Engineer: The target is a two-component system response regulator from Rhodospirillales, and the sequence may be only one domain of it. The binder is a nanobody of 119 residues. Both are numbered sequentially along the chains shown, not by an antibody scheme.

Target: MAKTILVIEHNKLHLKLFNDILQANSFNTVLTSDERKAIELAKAHYPDLIIMGIRMPSLSDLDTTKLIKSEDDLKEIPIIAVTALTMKDDERNICDSGCDAYIKKPISVVPFIKTIQDFLR

Starting nanobody: QVQLVESGGGLVQAGGSLRLSCAASGSTVSDNSMGWYRQAPGKQRELVAAISRRGTLDYADSVKGRFTISRDNAKNTVYLQMNSLKPGDTAVYYCNLKRENGGVGVIYWGQGTQVTVSS

Modelled complex:
């Protein structure tokens, strides 16, 4: 029973990188470069975990995270934020959004996969 | 596995005091950033007070001078001393722990404790 990961990442090279890493580790993936499709895709696929690429200082990515966590049928899905944390308040904003974890860019494959596996245990 | 259990909430008259406790297990309060957040009905969750691993304090403007965050490393517990309480402080209060290692941060939340301040 392969787990399904929804990946939202506006940078298409990063999206391909994340997808390649995830598929190499036997995950099914659903991909979008458009955070506005995140709720639609989450409801269509009910993924086991969501990776949310956060563009700092973009508020729309954080607001999308809050919206997912406010949906009764989606709020239990773990959300891992992936972002370049460049300002002191970035961690506070991620925490306020309801994300369950964050990973700083540039990612390392082993911690990236381990974090995902820990949430899916 | 990290668990956080808040206690000490309740009903109190305006001007009164409460002390909230957050007992941690599965991780240590001294090695991590700890915080208190609150959420009133119909509002977004907001930071109340935080204490960094190194002891740096951060307070919301609305509680400065009235609330004090502290930790007791021997009891693995974080406290929020709330003085001069106002009806606007009514909310569910949540403790959190942010564990960061190697560019990865995991955020743990307690279940919350209700504080109700009557006028």

Where does the nanobody sit?

Analyst: On a patch built from several elements of the target. One helix offers Glu91, Arg92, Ile94, Cys95 and Asp96. A loop with Cys99 and Asp100 leads into a strand, Ala101 to Lys104. Beyond it come a loop with Pro106, Ile107 and Ser108, then a helix with Pro111, Thr115 and Phe119. So the patch mixes charged side chains, apolar surface and exposed strand backbone.

Everything here, poses and outcomes alike, is computed by structure prediction; none of it is measured.

Engineer: What does the starting nanobody do there?

Analyst: Its CDR3 does most of the work. The backbones of Gly103, Gly105 and Ile107 hydrogen-bond with the backbones of target Lys104, Tyr102 and Asp100. Val104 lies against Ile103 and Thr115, Val106 against Phe119, and Ile107 against Cys95 and Tyr102. Glu100 pairs with Lys104 but sits near Glu91, a like charge. In CDR2, Asp58 forms a salt bridge with Arg92. Framework residues Leu47 and Trp109 contact Arg92 and Cys95. This is the first working design.

Engineer: The first variant is Asp58Ile/Gly105Ile/Ile107Thr. What is at stake?

Analyst: Asp58's salt bridge with Arg92, Gly105's backbone bond with Tyr102, and Ile107's apolar contacts with Cys95 and Tyr102 plus its backbone bond with Asp100. The combination is predicted to destabilize the complex severely, so the working design stays as it is. The model finds no reliable placement, leaving no new contacts to read. Losing a charge pair and an apolar side chain together may contribute, but the three edits cannot be told apart.

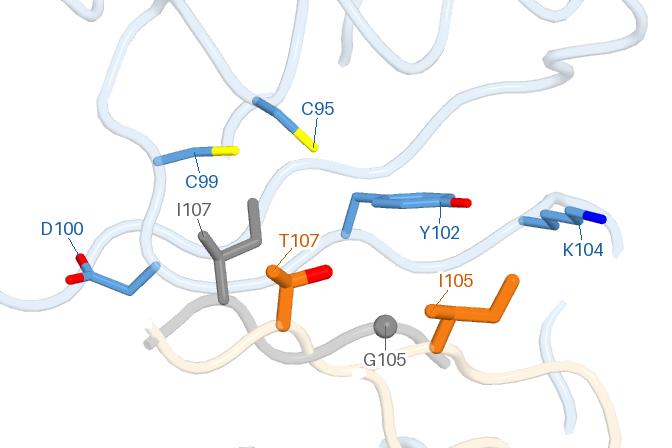
Ile107Thr and Gly105Ile, with the old side chains in gray, the new ones in orange and target residues Cys95, Cys99, Asp100, Tyr102 and Lys104 in blue. These views use one predicted model apiece and draw its polar contacts as dashes; the text follows the consensus of the predictions, so the two can differ.

Engineer: Now Ile107Val alone, in CDR3. It is a small trim of an apolar side chain.

Analyst: Ile107 touches target Cys95 and Tyr102 and bonds through its backbone to Asp100. The variant is predicted to bind more weakly, by a plain margin, and is not kept. Val107 holds the backbone bond but loses the contacts with Cys95 and Tyr102. The likely reason is size: the shorter side chain covers less apolar surface.

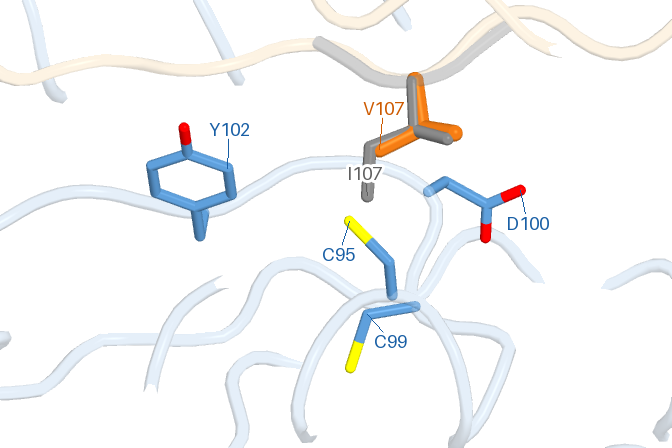
Ile107Val, shown with target residues Cys95, Cys99, Asp100 and Tyr102.

Engineer: Next is Gly103Gln, which puts a long polar side chain where there is none.

Analyst: Gly103 offers only its backbone bond with target Lys104. The edit is predicted to stabilize the complex, a plain gain, and Gln103 joins the working design. The backbone bond remains. The new side chain lies along Ile103, Lys104 and Ile107, and hydrogen-bonds to the backbone of Lys104, Pro106 and Ser108, as well as to Ser108 itself. A long, uncharged polar side chain probably suits this stretch because it can both cover surface and hydrogen-bond.

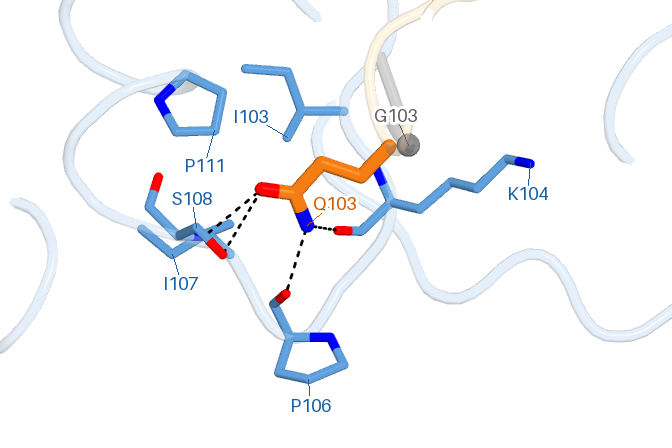
Gly103Gln, shown with target residues Ile103, Lys104, Pro106, Ile107, Ser108 and Pro111.

Engineer: With Gln103 in place, consider Val106Ile, also in CDR3.

Analyst: Val106 only grazes target Asp100, Ala101 and Phe119 in this design. The edit is predicted to be harmless, with no real change either way, so Val106 stays. Ile106 makes firmer contact with Phe119. Elsewhere, Tyr37 gains a hydrogen bond to Asp96 and Lys98 touches Tyr102, while Val104 loses its contact with Ile103. These small gains and losses may roughly cancel.

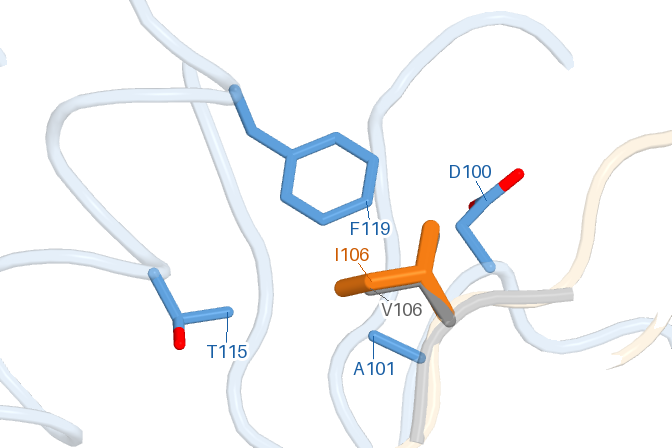
Val106Ile, shown with target residues Asp100, Ala101, Thr115 and Phe119.

Engineer: Back to position 107, this time with an aromatic: Ile107Phe.

Analyst: Ile107 still sits against target Cys95 and Tyr102, with its backbone bonded to Asp100. This variant is predicted to bind more tightly, a plain improvement, and Phe107 is carried forward. It keeps the backbone bond and reaches Ile94, Cys95, Asp100, Ala101 and Tyr102. Nearby, Tyr37 gains a hydrogen bond to Asp96 and Trp109 touches Cys95, though Lys98 moves off Cys95. The broad aromatic side chain probably buries more apolar surface than Ile or Val can.

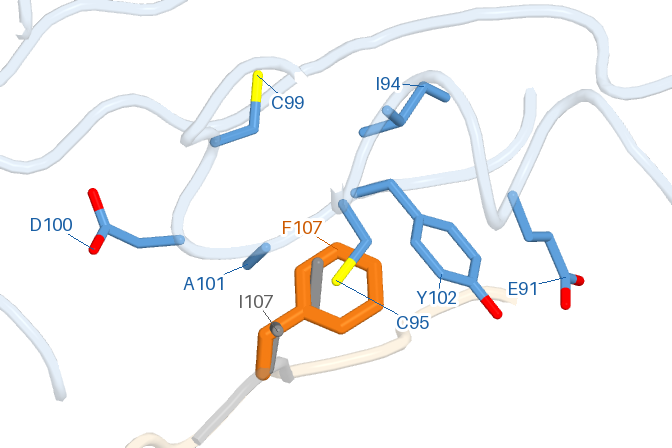
Ile107Phe, shown with target residues Glu91, Ile94, Cys95, Cys99, Asp100, Ala101 and Tyr102.

Engineer: The following variant changes three CDR3 positions: Gln103Gly/Gly105Ser/Phe107Thr.

Analyst: It removes Gln103's contacts and side-chain hydrogen bonds around target Lys104 to Ser108, along with Phe107's broad apolar contact. Gly105 has just its backbone bond with Tyr102. Together the edits are predicted to be very harmful, and the working design is unchanged. No dependable pose emerges, so the new side chains cannot be assigned contacts. Lost surface coverage at 103 and 107 is a plausible cause, but the shares are unknown.

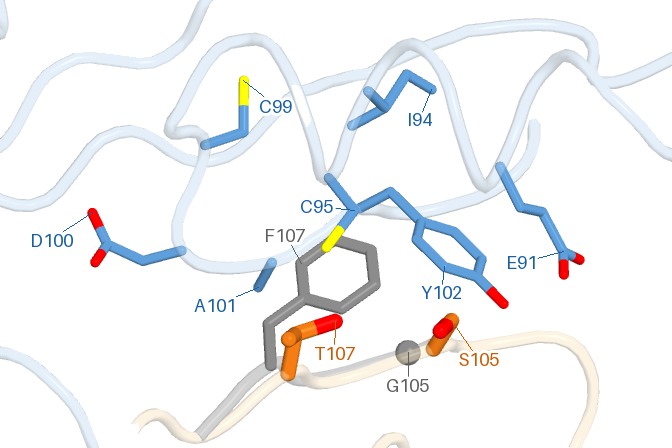
Phe107Thr and Gly105Ser, with the variant laid onto the earlier design's pose and target residues Glu91, Ile94, Cys95, Cys99, Asp100, Ala101 and Tyr102 drawn.

Engineer: Take position 105 alone, then, with the largest side chain available: Gly105Trp.

Analyst: Gly105 contributes a backbone bond with target Tyr102 and no side chain. The edit is predicted to destabilize the complex by a large margin, and Gly105 remains. Yet Trp105 keeps that bond and adds contacts with Glu91 and Tyr102. Lys98 also touches Cys95, and Phe107 reaches Cys99. Against that, Lys98 loses its salt bridge with Glu91 and Tyr37 leaves Cys95. Glu100 is no longer close to Glu91, which should relieve repulsion. The lost charge pair may matter, but it hardly seems enough to explain so large a drop.

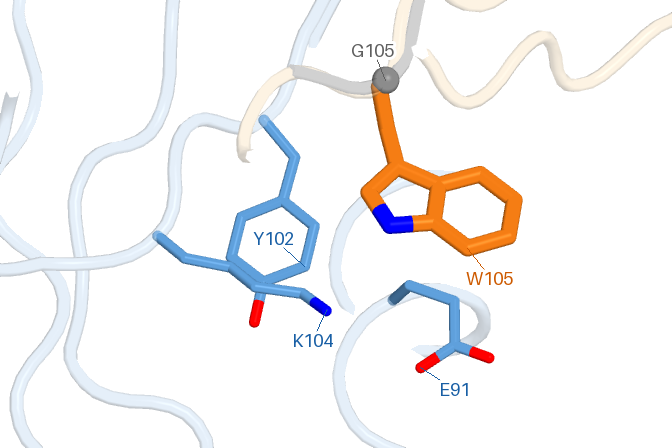
Gly105Trp, shown with target residues Glu91, Tyr102 and Lys104.

Engineer: What about Gly105Leu, apolar but smaller than Trp?

Analyst: The starting point is the same: Gly105's backbone bond with target Tyr102. Leu105 is predicted to be strongly harmful too, and is set aside. It retains the bond and touches Glu91 and Tyr102, while Lys98 again loses its salt bridge with Glu91 and Tyr37 its contact with Cys95. An apolar side chain beside charged Glu91 is a poor substitute for that salt bridge, which may be part of the reason.

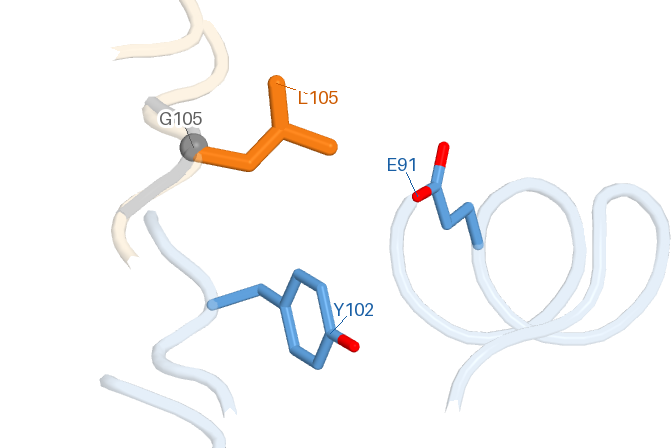
Gly105Leu, shown with target residues Glu91 and Tyr102.

Engineer: Now a variant spanning two loops: Asn32Tyr/Gly105Ala/Phe107Thr.

Analyst: Asn32, in CDR1, has no steady contact with the target. Gly105 has its backbone bond with Tyr102, and Phe107 its wide apolar contact and backbone bond with Asp100. The trio is predicted to destabilize the complex greatly, so none of it is adopted. The nanobody lands elsewhere on the target: Tyr32 just reaches His45, Ala105 meets Leu31, and Thr107 engages Gln23 and Thr29. Losing Phe107's apolar surface may loosen the original placement, but the edits are not separated.

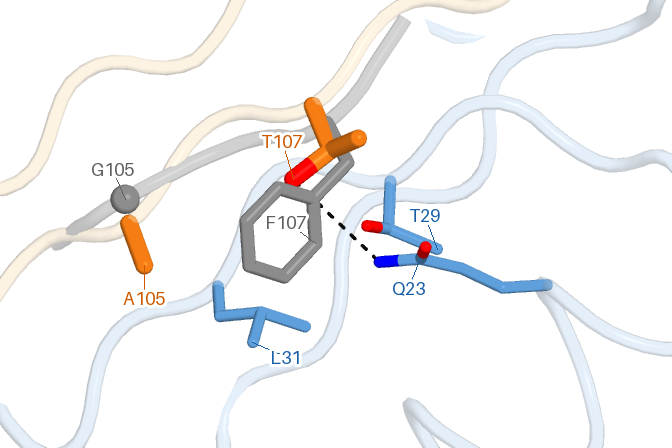
Phe107Thr and Gly105Ala, with the old binder laid onto the new pose and target residues Gln23, Thr29 and Leu31 drawn.

Engineer: Val104Thr comes next, a swap of similar size but different polarity.

Analyst: Val104 rests against target Ile103 and Thr115. The variant is predicted to bind more weakly, a plain loss, and Val104 stays. Thr104 makes only marginal contact with Tyr102, Ile103 and Thr115. Glu100 also loses its salt bridge with Lys104, and Gln103 its contact with Ile103 and its hydrogen bond to the backbone of Lys104. The more polar side chain is probably less at home against Ile103.

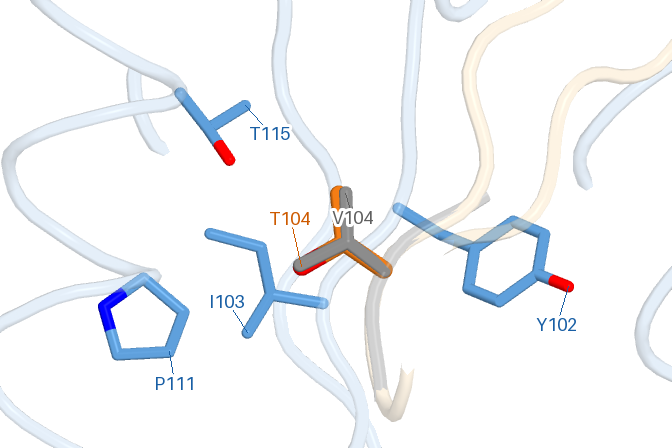
Val104Thr, shown with target residues Tyr102, Ile103, Pro111 and Thr115.

Engineer: Position 105 again, now with a positive charge: Gly105Lys. Glu91 is close by.

Analyst: Gly105 still has only its backbone bond with target Tyr102. The edit is predicted to be harmful, plainly though not drastically, and is not kept. Lys105 does form a salt bridge with Glu91, touches Tyr102 and keeps the backbone bond. Lys98 touches Cys95 and Val106 touches Ala101. However, Lys98 gives up its own salt bridge with Glu91, and Tyr37 loses its contact with Cys95 and its hydrogen bond to Asp96. The new charge pair seems to replace an existing one rather than add to it.

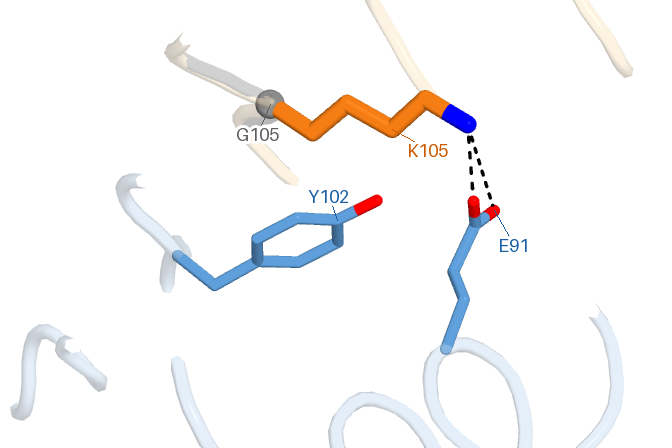
Gly105Lys, shown with target residues Glu91 and Tyr102.

Engineer: The next variant is Ser33Tyr/Lys98Phe/Gly105Val, one edit in CDR1 and two in CDR3.

Analyst: Ser33 has no steady target contact, Lys98 forms the salt bridge with Glu91, and Gly105 has its backbone bond with Tyr102. The set is predicted to stabilize the complex by a plain margin, and all three edits enter the working design. Tyr33 hydrogen-bonds to Arg92. Phe98 covers Glu91, Arg92 and Cys95. Val105 keeps the backbone bond and touches Tyr102.

Around them, Arg53 now pairs with Glu91, Val106 touches Ala101 and Phe107 reaches Cys99. Tyr37 leaves Cys95, Glu100 loses a hydrogen bond to Tyr102, and Gln103 loses contact with Lys104. Perhaps Arg53 makes up for the charge that Lys98 gave Glu91, leaving Phe98 to add aromatic contact. No single edit can claim the gain.

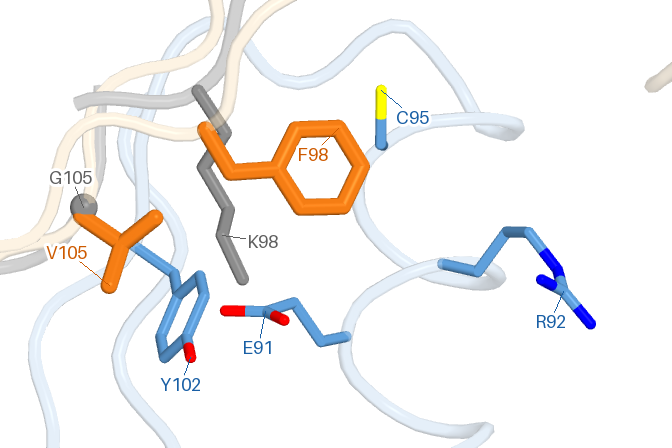
Lys98Phe and Gly105Val, shown with target residues Glu91, Arg92, Cys95 and Tyr102.

Engineer: In this updated background, how does Val106Ile do?

Analyst: Val106 now touches target Ala101. The edit is predicted to be neutral, and Val106 is retained. Ile106 makes the same contact with Ala101 and nothing further. The two side chains are both apolar and close in size, which fits the lack of change.

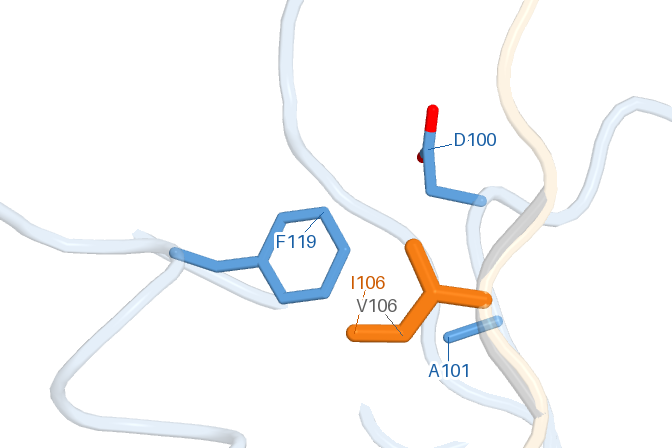
Val106Ile, shown with target residues Asp100, Ala101 and Phe119.

Engineer: And Val105Ile, which adds a little apolar bulk at 105?

Analyst: Val105 touches target Tyr102 and bonds to it through the backbone. Ile105 is predicted to weaken binding, a plain setback, so Val105 stays. It keeps both interactions and even adds contact with Lys104. The contacts therefore don't explain the loss; perhaps the extra bulk fits less well.

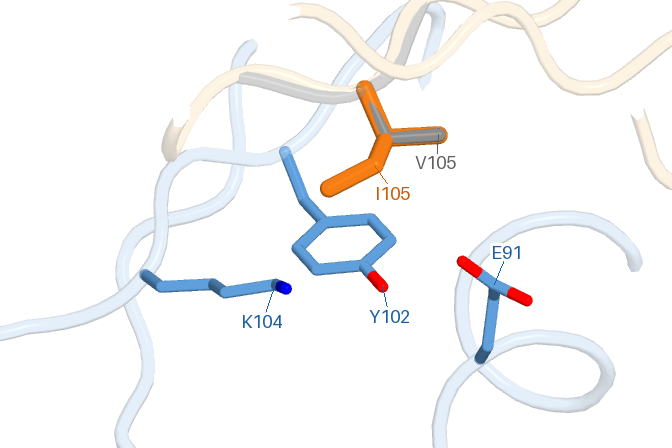
Val105Ile, shown with target residues Glu91, Tyr102 and Lys104.

Engineer: Try an aromatic at the same place: Val105Phe.

Analyst: The same contact and backbone bond with target Tyr102 are at risk. The edit is predicted to be severely destabilizing and goes no further. There is no trustworthy pose, so Phe105's contacts are unknown. Its size is a reasonable suspect, but only that.

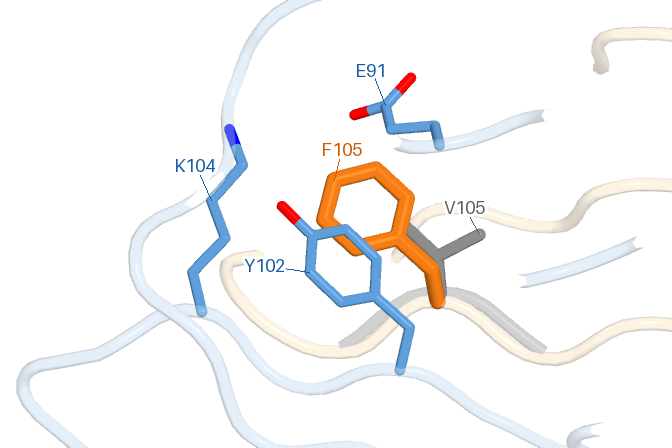
Val105Phe, shown with target residues Glu91, Tyr102 and Lys104.

Engineer: Phe107Thr has appeared only in combinations. What does it do alone?

Analyst: Phe107 now spans target Ile94, Cys95, Cys99, Asp100, Ala101 and Tyr102, with its backbone bonded to Asp100. By itself the edit is predicted to destabilize the complex by a large margin, and Phe107 remains. Thr107 keeps the backbone bond, and its side chain hydrogen-bonds to the backbone of Cys99 and Asp100. Tyr37 regains Cys95, but Phe98 leaves Arg92. The added hydrogen bonds apparently don't repay the loss of so much apolar contact.

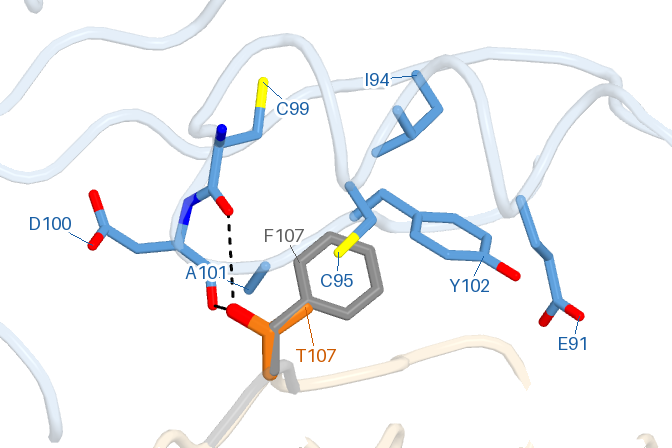
Phe107Thr, shown with target residues Glu91, Ile94, Cys95, Cys99, Asp100, Ala101 and Tyr102.

Engineer: Consider Asn96Ser/Val104Ile/Phe107Leu, all in CDR3.

Analyst: Asn96 barely meets target Cys95, Val104 sits against Ile103 and Thr115, and Phe107 has its wide apolar contact. The combination is predicted to be highly detrimental, and the working design stands. Ser96 has no steady contact. Ile104 gains Pro111, while Leu107 keeps its backbone bond but loses Ile94 and Ala101. Arg53 also loses its salt bridge with Glu91, and Phe98 its contacts with Glu91 and Arg92. The smaller, non-aromatic Leu107 may be part of the cause, but it is not isolated.

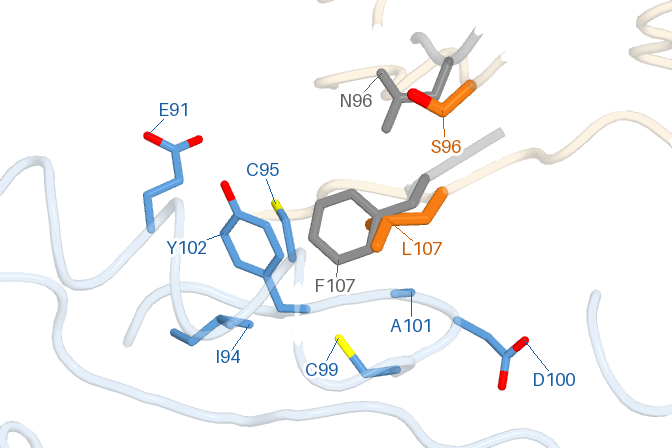
Phe107Leu and Asn96Ser, shown with target residues Glu91, Ile94, Cys95, Cys99, Asp100, Ala101 and Tyr102.

Engineer: Next, Val105Asn, which brings a polar side chain to 105.

Analyst: Val105 has its apolar contact and backbone bond with target Tyr102. Asn105 is predicted to be very damaging, and Val105 is kept. The model gives no confident placement, so there are no contacts to interpret. A polar amide may be a poor replacement for Val's apolar surface against Tyr102.

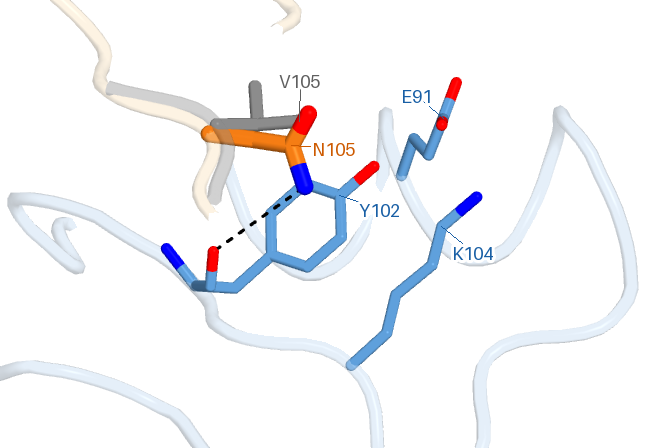
Val105Asn, shown with target residues Glu91, Tyr102 and Lys104.

Engineer: Then Arg53Ser/Asp58Leu/Val106Ile, which touches both charged CDR2 positions.

Analyst: Arg53 pairs with target Glu91, Asp58 with Arg92, and Val106 touches Ala101. The trio is predicted to destabilize the complex strongly, and no edit is taken up. Ser53 has no steady contact, Leu58 only lies against Arg92, and Ile106 touches Ala101 and Phe119. Since Val106Ile is harmless alone, the loss of the two salt bridges is the likelier cause, though how it divides between them is unknown.

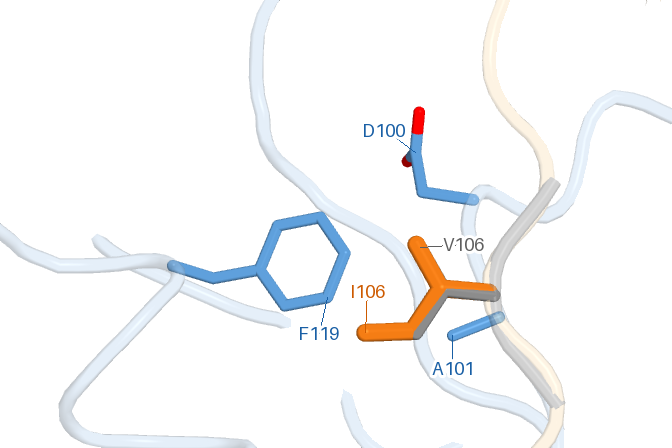
Val106Ile, shown with target residues Asp100, Ala101 and Phe119.

Engineer: Which design comes out best overall?

Analyst: The working design carrying Ser33Tyr, Lys98Phe, Gly103Gln, Gly105Val and Ile107Phe. It is predicted to bind far more tightly than the starting nanobody, and its modelled interface is confident.

Final design: QVQLVESGGGLVQAGGSLRLSCAASGSTVSDNYMGWYRQAPGKQRELVAAISRRGTLDYADSVKGRFTISRDNAKNTVYLQMNSLKPGDTAVYYCNLFRENGQVVVFYWGQGTQVTVSS

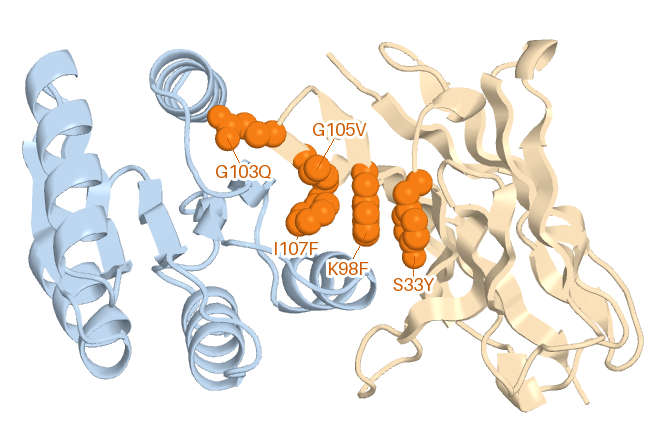
The whole final complex, with the target in pale blue, the binder in pale orange and the side chains that differ from the start as orange spheres.

Engineer: What does this target want from a binder?

Analyst: The predictions favor a CDR3 that runs along the target's strand, bonding backbone to backbone with Asp100, Tyr102 and Lys104, with side chains matched to each neighborhood.

Position 107 carries much of the interface and favors a large aromatic. Phe beats Ile, Val is weaker than Ile, and Thr is much worse than Phe even though it hydrogen-bonds. Leu fails only in company, so its own cost is unknown. Position 103 favors Gln, which is long and polar enough to serve the stretch from Lys104 to Ser108.

Position 105 is demanding. Val is the best choice found, although it arrived with two other edits. Trp, Leu and Lys are unfavorable in place of Gly, and Ile, Phe and Asn in place of Val. Position 104 favors apolar Val over Thr; Ile there is untested alone. Position 106 accepts Val or Ile equally.

Toward the helix, the favored pattern is opposite charges: Arg53 facing Glu91 and Asp58 facing Arg92. Both are best kept, though each was removed only alongside other edits. Tyr33 and Phe98 add contacts around Arg92 and Cys95, but their separate value is unproven.

What to avoid is shrinking or polarizing the side chain at 107, adding bulk at 105, and assuming that a new contact means a better design. Lys105 gains a salt bridge and Ile105 an extra contact, yet both are predicted to bind more weakly.